# An antibody interface on the central domain of a viral TFIIS homolog

The surface covered by the binder was largely helical. It comprised the N-terminal helix and neighbouring helices of the central domain of the African swine fever virus transcription factor TFIIS homolog. All structures and outcomes described here were predicted by computation, and none was measured.

Target sequence: MRDIIQMMFFRTLQKHMFFKEHTDLCTEYAQKIEASCYHYTYQQQEKTFLEEYSTRCGTINHIINCEKKSHQQQDNDALNKLISGELKPEAIGSMTFAELCPSAALKEKTEITLRSQQKVAEKTS

Starting antibody Fv: VH: EVQLVQSGAEVKKPGASVKVSCKASGYTFTSFPIHWVRQAPGQGLEWIGYIIPVLGSTTYARKFQGRVTMTADTSTSTVYMELSSLRSEDTAVYYCARDLPDTLFAFAYWGQGTLVTVSS VL: DVQVTQSPSSLSASVGDRVTITCRSSQSIYYYGIFSGNSWYLHKPGKAPQLLIYEDSIRASGVPDRFSGSGSGTDFTLTISSLQPEDFATYYCQQITLTSLTFGQGTKVEIK

A model of the two together, with the target as the first chain:
């Protein structure tokens, strides 16, 4: 099911007009972003691979989504860097939230952490 | 409005193949997977697999691996599911389905179903 | 593969009754906003299945508020607070992991 995650990244990237107008590039970036998440998580040798892989993919997918409210209020650092070529899609899967969104890190980190804690609590109760 | 319209009922003999179509409209066809689900008489729902048109990729449930093939025609916004080496237990209603925009595997949109009868 | 078991397999109830159906998976499911988690469907003969609940507890568009979903981990519940005549149907839970998608065997709700 790695291709379903690639399709998730594709749909998120395509929300931005740059990727909407460049379907082949959008597909390439979606596949490379997924691959970077997969390879990074695999290298961590976690017994919870699926949990760590899905968490990382979901975090990055949220950060690169140009329709998210927090990104609308601030520069979309990671997405803009992907579009400019400053950030390579092969490199994004190993980056921390603070590395991806230094100007928005506190607000986005808090929101993502609360969402993750809520889902973990639901699964453990 | 999202719509999935399937081909008509089929009657097949054991050992034959069947190809069911699902024509999509009301959304960007290439940007969503199409799933296939079946229900045999007196039995529950069974997931068969999906196709992702933009990636040109497919994933099949283990039970169907080697017998099922899914293809897409982007020019007609149509997905095809072909099941080979048919047996009587393949008699079922076959559905195509699409997920919600931002929630994978939550099948909000369904075709009307295609009855496939495999007579022994 | 994940094993998914619903309880009960069937039940008889009257209009106005509170109905509870449970769904148990052999593996804990995990969700981060990119997977549906636990979903519930209604199915009547001759009609396509209808999505009722997704992401454990979110009602799909147009689904009455008498339907509610709850649960976590391996155990999930669909509740119909006051059964209506149109609610006599078979109900399926759906569970997903990154490696498999599985429906429960179904629960038939019949008129008493």
């Amino acid at each position: 099911m790695r291709d379903i995650i690639q399709m998730m990244f594709f749909r998120t990237l395509q929300k931005h007009m740059f990727f909407k107008e460049h379907t082949d590039l959008c597909t390439e970036y979606a596949q490379k972003i997924e691959a970077s998440c997969y390879h990074y998580t695999y290298q961590q040798q976690e017994k919870t691979f699926l949990e760590e892989y899905s968490t990382r993919c979901g975090t990055i997918n949220h950060i690169i989504n140009c329709e998210k409210k927090s990104h609308q209020q601030q520069d979309n650092d990671a997405l803009n860097k992907l579009i400019s070529g400053e950030l390579k899609p092969e490199a994004i899967g190993s980056m921390t939230f603070a590395e991806l969104c230094p100007s928005a890190a506190l607000k986005e980190k808090t929101e993502i952490t609360l969402r993750s804690q809520q889902k973990v609590a639901e699964k453990t109760s | 409005e999202v719509q999935l319209v399937q081909s008509g009922a089929e009657v097949k003999k054991p050992g034959a193949s069947v190809k069911v179509s699902c024509k999509a409209s009301g959304y960007t066809f290439t940007s969503f997977p199409i799933h296939w689900v079946r229900q045999a008489p007196g039995q529950g729902l069974e997931w068969i697999g999906y196709i992702i048109p933009v990636l040109g990729s497919t994933t099949y449930a283990r039970k169907f691996q080697g017998r099922v093939t899914m293809t897409a025609d982007t020019s007609t916004s149509t997905v095809y599911m072909e099941l080979s080496s048919l047996r009587s237990e393949d008699t079922a209603v076959y559905y195509c389905a699409r997920d919600l925009p931002d929630t994978l595997f939550a099948f909000a949109y369904w075709g009307q179903g295609t009855l496939v009868t495999v007579s022994s | 593969d994940v094993q998914v078991t619903q309880s009960p397999s069937s039940l008889s109830a009257s209009v106005g009754d509170r109905v509870t159906i449970t769904c148990r998976s052999s593996q804990s499911i995990y969700y981060y906003g990119i997977f549906s988690g636990n979903s519930w469907y209604l199915h009547k003969p001759g009609k396509a299945p209808q999505l009722l609940i997704y992401e454990d507890s979110i009602r799909a568009s147009g689904v009455p508020d008498r339907f509610s979903g709850s649960g976590s981990g391996t155990d999930f519940t669909l509740t119909i607070s006051s059964l209506q005549p149109e609610d006599f149907a078979t109900y399926y839970c759906q569970q997903i992991t990154l490696t498999s998608l599985t429906f429960g065997q179904g629960t038939k709700v019949e008129i008493k």

Numbering ran sequentially along each chain, without an antibody scheme. Initially, the heavy-chain loops covered target Asp3, Ile4, Met7, Phe10 and Arg11, while the light-chain loops met target Ile5, Met8 and the stretch from Leu50 to Gly58. Each mutant was made from and compared with the best design so far, called the reference. Changes were carried forward only where stated.

## CDR-L1 and the surroundings of target Arg11

The predicted verdict on light-chain p.Ile29Leu/p.Ile34Leu was essentially unchanged binding. Position 29 made no lasting contact with either side chain. At position 34, leucine remained against target Met8 and Gly58 but exchanged Ser54 for Cys57, a modest rearrangement in keeping with a swap between hydrophobic isomers.

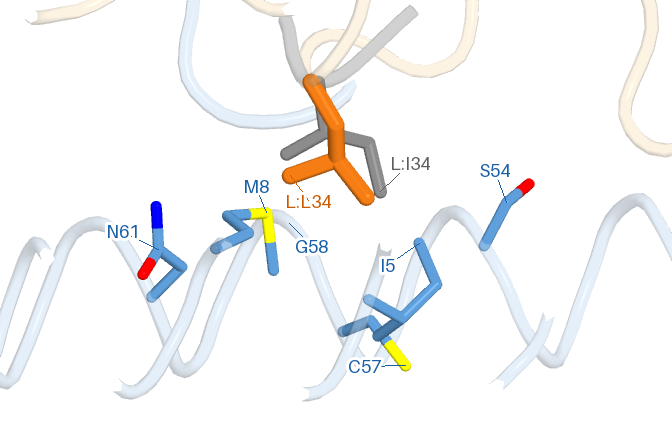
Light-chain p.Ile34Leu near target Met8, Ser54, Cys57 and Gly58, with the old side chain gray, the new one orange and target residues blue. Each close-up shows one of several predicted models, with close polar atoms joined by dashes; the text goes by what most predictions agree on, which may be fewer bonds.

For heavy-chain p.Phe32Tyr/p.Phe105Leu with light-chain p.Ile34Leu, the modelled interface bound slightly better, and this mutant became the reference. Heavy-chain positions 32 and 105 still rested on target Arg11 and Ile4, respectively. Light-chain Leu34 added target Cys57 to the existing contacts, perhaps giving a closer fit, although its contribution was not isolated.

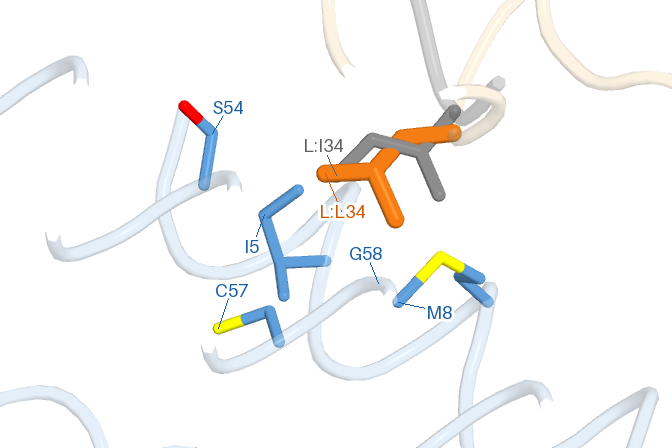
Light-chain p.Ile34Leu with target Ile5, Met8, Ser54, Cys57 and Gly58.

Heavy-chain p.Pro101Asp with light-chain p.Ile96Thr was expected to improve binding slightly, and both were kept. The aspartate preserved proline's backbone hydrogen bond to target Arg11, and light-chain position 96 stayed outside the interface. Light-chain Leu98 gained a backbone hydrogen bond with target Met1, but salt bridges to target Arg11 and Lys15 disappeared, so the contacts did not clearly explain the gain.

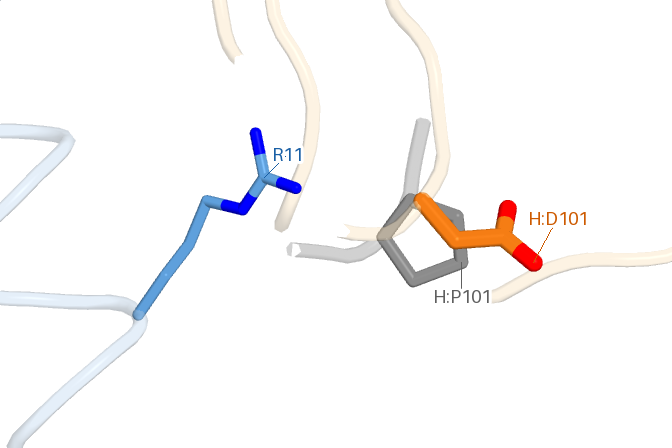
Heavy-chain p.Pro101Asp beside target Arg11.

The computed verdict on heavy-chain p.Pro33Val was slightly improved binding, and the change was retained. Proline had lain against target Met7, whereas valine only grazed target Ile4, Met7 and Arg11. The benefit may have been indirect: heavy-chain Asp99 recovered its salt bridge with target Arg11, and heavy-chain Ser31 gained a backbone hydrogen bond to that arginine.

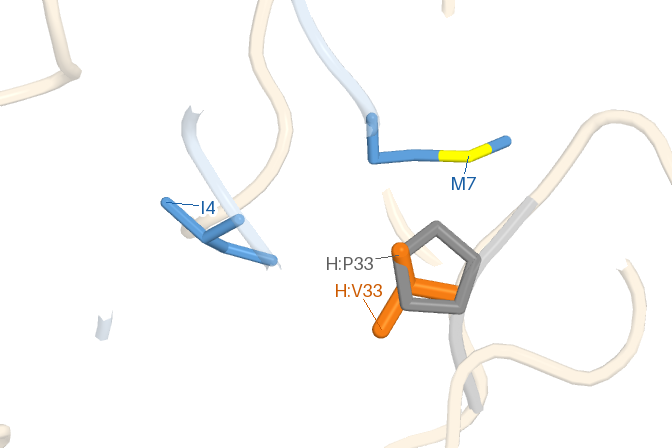
Heavy-chain p.Pro33Val with target Ile4 and Met7.

## CDR-H2 and the light-chain flank

For heavy-chain p.Val54His/p.Thr58Asn/p.Asp99Tyr, the interface was predicted to bind worse. Histidine kept valine's contacts with target Met7 and Phe10 and added a hydrogen bond to Thr27. Position 58 lost its faint contact with target Asp3, and position 99 traded its salt bridge for packing against target Ile4. No single change could be blamed.

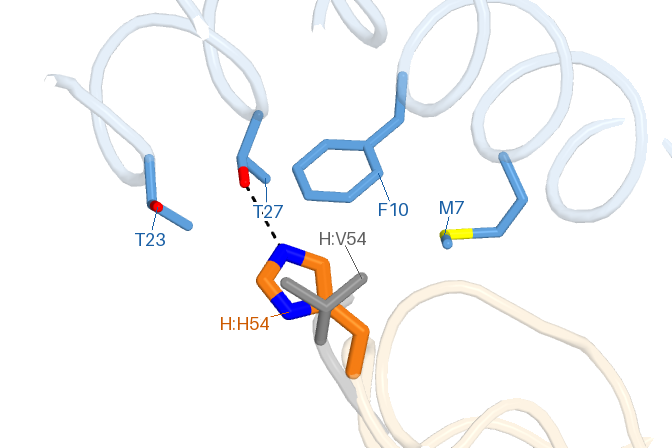
Heavy-chain p.Val54His with target Met7, Phe10, Thr23 and Thr27.

Heavy-chain p.Ser31Asn with light-chain p.Tyr32Ile/p.Thr99Gly was expected to leave binding much as it was. Asparagine reproduced serine's hydrogen bonds to target Arg11 and Gln14. Light-chain position 32 moved from target Thr55 to Leu50 and made a backbone hydrogen bond to target Ser54, while light-chain position 99 had only marginal contacts to lose.

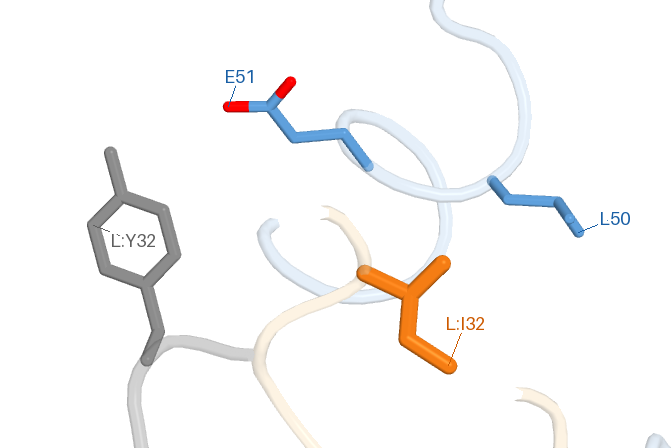
Light-chain p.Tyr32Ile near target Leu50 and Glu51, with the old binder laid onto the new pose.

The predicted verdict on heavy-chain p.Leu55Lys/p.Asp99Trp was greatly reduced binding. Leucine had covered target Asp3, Gln6 and Met7, and aspartate had paired with target Arg11. The mutant could not be placed reliably, so a penalty for burying lysine's charge or accommodating tryptophan's bulk remained conjecture.

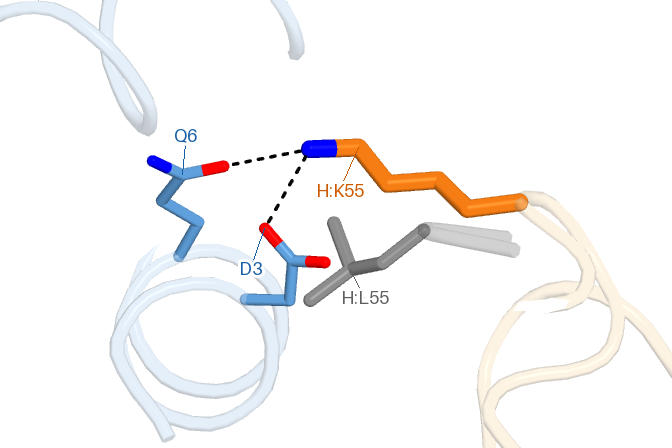
Heavy-chain p.Leu55Lys with target Asp3 and Gln6, the old binder overlaid on the new pose.

For heavy-chain p.Ala108Glu with light-chain p.Tyr32Lys/p.Gly33Ile, the modelled interface bound better, and all three changes entered the reference. Where tyrosine had touched target Thr55, lysine formed a salt bridge with target Glu51. Isoleucine supplied packing against target Leu50 and Glu51 that glycine had lacked, and light-chain Tyr30 gained a hydrogen bond to that glutamate. Heavy-chain position 108 remained out of contact, suggesting that the light-chain pair was responsible.

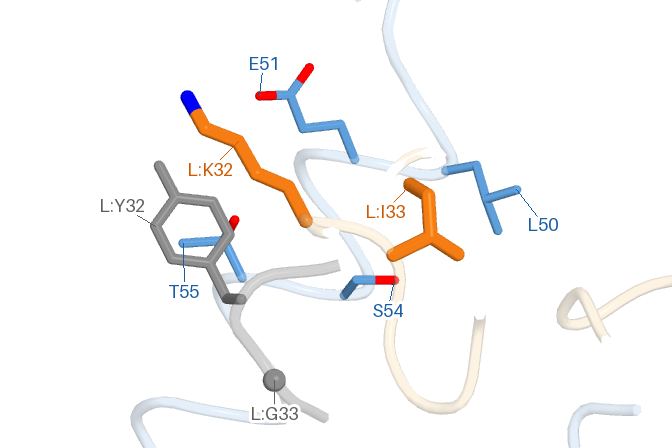
Light-chain p.Tyr32Lys/p.Gly33Ile with target Leu50, Glu51, Ser54 and Thr55.

Heavy-chain p.Ser57Tyr/p.Leu100Gln with light-chain p.Leu98Tyr was expected to weaken binding. Heavy-chain position 57 exchanged its hydrogen bond to target Asp3 for bonds to Gln6 and Gln31, while position 100 kept its backbone bond to target Arg11. Light-chain Tyr98 lay against target Met1 and Leu50 but lost leucine's backbone bond to Met1 and contact with Ile5. The larger rings may have unsettled the fit around the target's N-terminus.

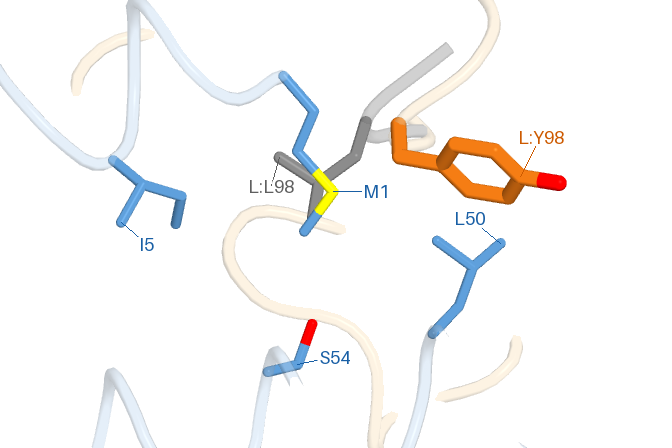
Light-chain p.Leu98Tyr with target Met1, Ile5, Leu50 and Ser54.

The computed verdict on heavy-chain p.Ser31Asn/p.Thr58Ala with light-chain p.Ile33Tyr was roughly unchanged binding. Both heavy-chain positions kept their contacts. Tyrosine left target Leu50 and Glu51 for Gly58, Thr59, His62 and His71, hydrogen bonding to the last. This new patch possibly offset the contacts surrendered around target Glu51.

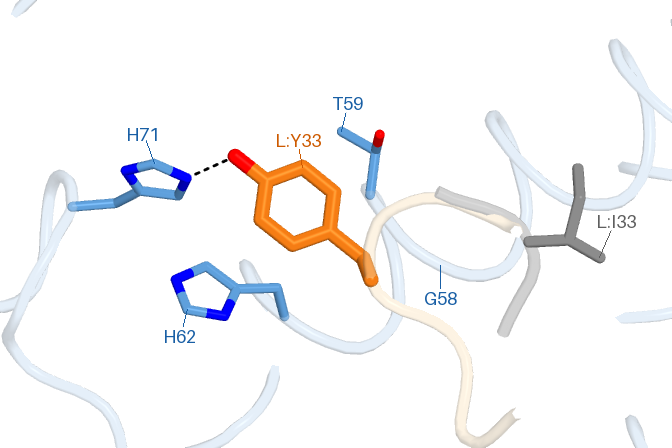
Light-chain p.Ile33Tyr with target Gly58, Thr59, His62 and His71, the old binder overlaid on the new pose.

For heavy-chain p.Tyr32Asp/p.Tyr50Lys/p.Leu55Thr, the interface was predicted to bind far worse. Lysine formed a salt bridge with target Asp3 in place of tyrosine's hydrogen bond. However, aspartate scarcely reached target Arg11, and threonine lost leucine's packing across target Asp3, Gln6, Met7 and Gln31. Complementary charge apparently could not compensate for the lost packing.

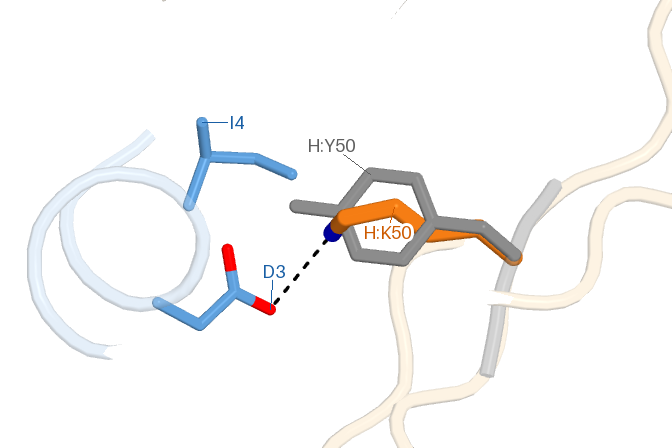
Heavy-chain p.Tyr50Lys with target Asp3 and Ile4, the old binder overlaid on the new pose.

Heavy-chain p.Val54Trp alone was expected to weaken binding greatly. Tryptophan retained target Met7 and Phe10, added Gln6, Thr27 and Ala30, and hydrogen bonded to that threonine. Yet heavy-chain Leu55 lost target Gln6 and Met7, and heavy-chain Ser31 lost its bond to target Gln14. The large ring seemed to gain its own contacts by displacing the rest of the binder.

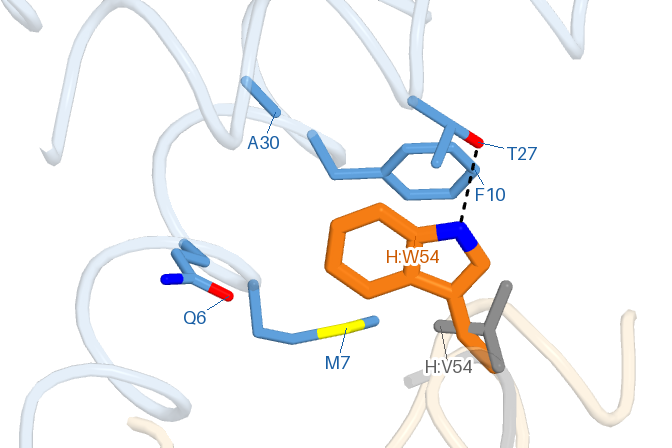
Heavy-chain p.Val54Trp with target Met7, Phe10 and Thr27, the old binder overlaid on the new pose.

## CDR-H3 against the N-terminal helix

The predicted verdict on heavy-chain p.Thr59Asn/p.Asp99Phe with light-chain p.Ile33Leu was little difference in binding. Heavy-chain position 59 remained peripheral, and light-chain Leu33 kept target Glu51 but not Leu50. Phenylalanine gave up the salt bridge to target Arg11 and only brushed Ile4, suggesting that this bridge was dispensable here.

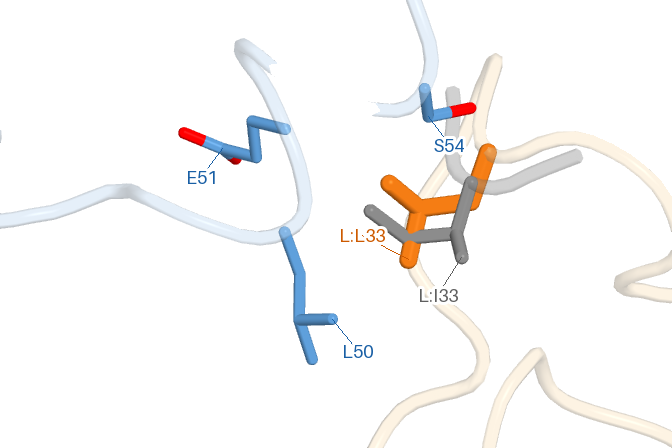
Light-chain p.Ile33Leu with target Leu50, Glu51 and Ser54.

For heavy-chain p.Asp101Val/p.Leu104Met with light-chain p.Tyr30Lys, the modelled interface bound about as well as the reference. Methionine, also hydrophobic, reproduced leucine's packing against target Ile4, Met7, Met8 and Arg11. Valine made a backbone hydrogen bond to that arginine, which aspartate had only skimmed. Target Glu51 lost its hydrogen bond from light-chain position 30 and its salt bridge with light-chain Lys32, without evident net cost.

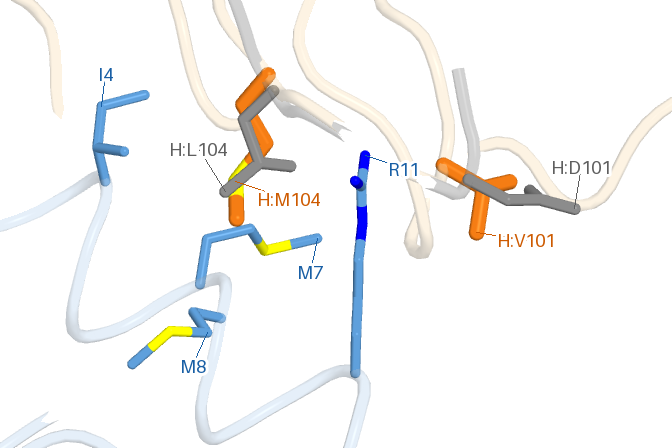
Heavy-chain p.Asp101Val/p.Leu104Met with target Ile4, Met7, Met8 and Arg11.

Heavy-chain p.Asp99Thr/p.Leu104Arg/p.Leu105Ala was expected to weaken binding. All three positions lost stable contact, removing both the salt bridge to target Arg11 and the leucines' packing around target Ile4, Met7 and Met8. Arginine was plausibly ill suited to a hydrophobic patch beside another arginine, and alanine too short to reach it.

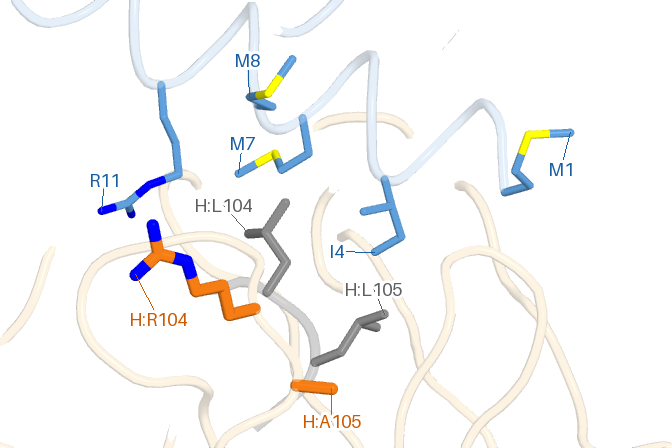
Heavy-chain p.Leu104Arg/p.Leu105Ala with target Ile4, Met7, Met8 and Arg11.

## The loops around CDR-H3

The computed verdict on heavy-chain p.Ile52Glu with light-chain p.Leu98Ala was sharply reduced binding. Isoleucine had covered target Asp3, Ile4 and Met7, and leucine had engaged target Met1 and Ile5. No dependable binding orientation emerged. Glutamate probably suited this partly acidic, partly hydrophobic site poorly, although shortening the leucine could also have contributed.

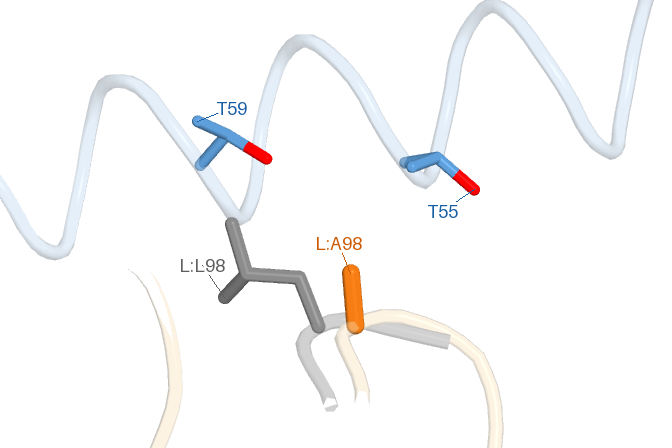
Light-chain p.Leu98Ala with target Thr55 and Thr59, the old binder overlaid on the new pose.

For heavy-chain p.Ser31Tyr with light-chain p.Lys32Ser, the interface was predicted to bind much as before. Tyrosine kept the backbone bond to target Arg11 and packed against it, but lost the bond to target Gln14. The new serine replaced the salt bridge to target Glu51 with a hydrogen bond to Ser54. These exchanges appeared to balance.

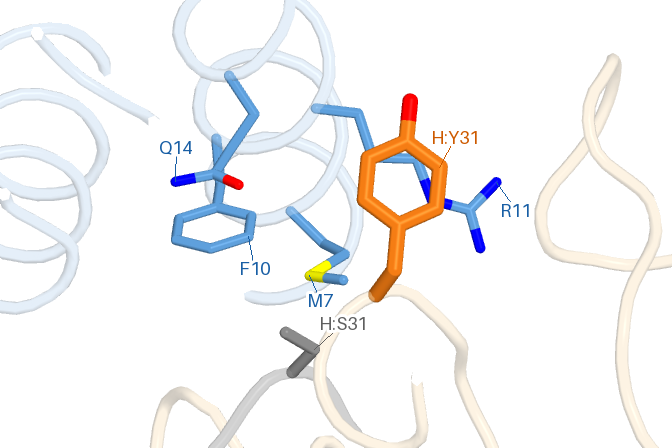
Heavy-chain p.Ser31Tyr with target Met7, Phe10, Arg11 and Gln14.

Heavy-chain p.Tyr50Val/p.Thr58Lys with light-chain p.Tyr30Lys was expected to leave binding about the same. Valine lost tyrosine's contacts with target Met1, Asp3 and Ile4, position 58 stayed marginal, and light-chain position 30 released target Glu51. Neighbours may have compensated, since heavy-chain Thr59 reached target Met1 and light-chain Tyr31 reached target Glu51.

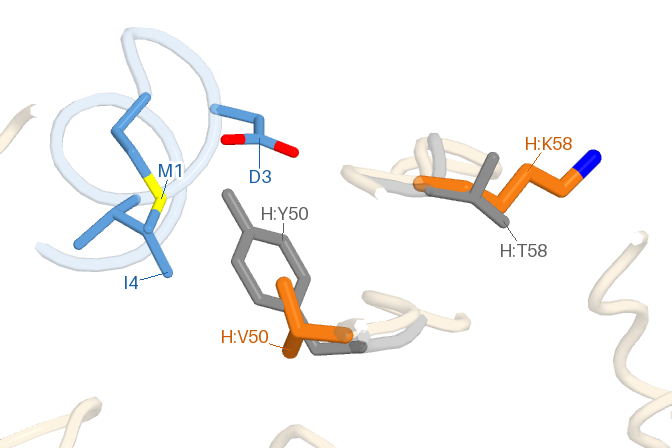
Heavy-chain p.Tyr50Val/p.Thr58Lys with target Met1, Asp3 and Ile4.

The predicted verdict on heavy-chain p.Tyr50His/p.Val54Trp with light-chain p.Tyr30Ile was reduced binding. Histidine kept the hydrogen bond to target Asp3, whereas isoleucine touched target Glu51 without tyrosine's hydrogen bond. Tryptophan left target Met7, lying against Phe10 and Thr23 and bonding to Thr27. Heavy-chain Leu100 and Leu104 lost contacts with target Arg11, again consistent with bulk at position 54 shifting the binder.

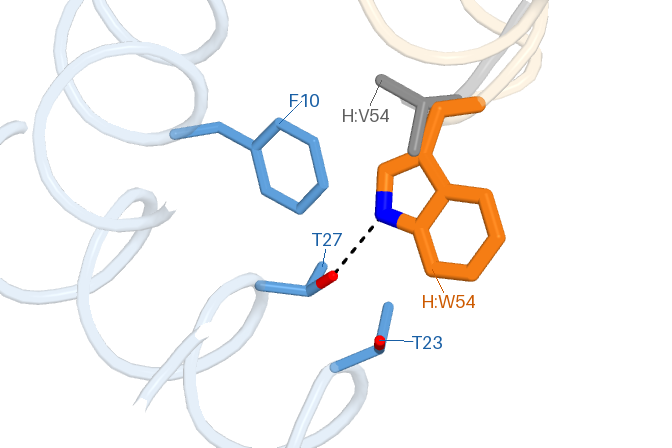
Heavy-chain p.Val54Trp with target Phe10, Thr23 and Thr27, the old binder overlaid on the new pose.

## The interface as a whole

The best design combined heavy-chain p.Phe32Tyr/p.Pro33Val/p.Pro101Asp/p.Phe105Leu/p.Ala108Glu with light-chain p.Tyr32Lys/p.Gly33Ile/p.Ile34Leu/p.Ile96Thr. It was predicted to bind far better than the starting antibody, through a confidently modelled interface.

Final sequence: VH: EVQLVQSGAEVKKPGASVKVSCKASGYTFTSYVIHWVRQAPGQGLEWIGYIIPVLGSTTYARKFQGRVTMTADTSTSTVYMELSSLRSEDTAVYYCARDLDDTLLAFEYWGQGTLVTVSS VL: DVQVTQSPSSLSASVGDRVTITCRSSQSIYYKILFSGNSWYLHKPGKAPQLLIYEDSIRASGVPDRFSGSGSGTDFTLTISSLQPEDFATYYCQQTTLTSLTFGQGTKVEIK

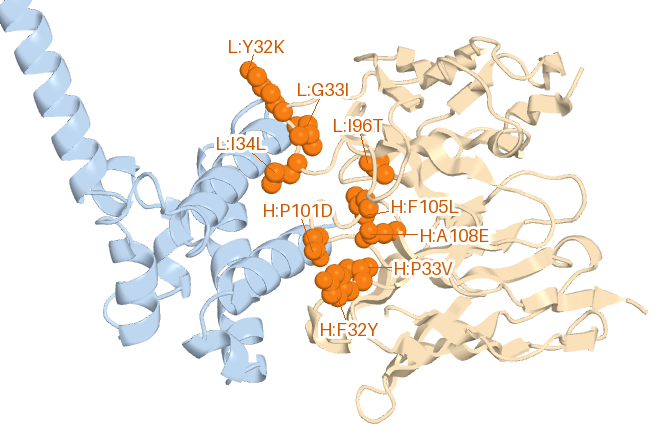
The final complex, with the target pale blue, the binder pale orange and side chains differing from the start as orange spheres.

The predictions favoured hydrophobic coverage of target Ile4, Met7, Met8 and Phe10 by heavy-chain Ile52, Val54, Leu55, Leu104 and Leu105, with methionine tolerated at position 104. They slightly preferred valine to proline at heavy-chain position 33. On the other flank, they favoured light-chain Leu34, Phe35 and Leu98 around target Ile5, and light-chain Lys32 beside a sizeable hydrophobic residue at position 33, near target Leu50 and Glu51.

Polar contacts appeared more negotiable. The salt bridges to target Arg11 and Glu51, the hydrogen bond to target Gln14 and the contacts of heavy-chain Tyr50 were each lost in mutants with similar predicted binding.

The clearest feature to avoid was bulk at heavy-chain position 54, where tryptophan was unfavourable on its own. With less certainty, because the changes came in combination, the predictions also disfavoured charged or polar replacements at heavy-chain positions 52, 55 and 104, and either enlarging or shortening light-chain Leu98. Overall, they favoured moderately sized nonpolar side chains fitted closely to the target's N-terminal helix.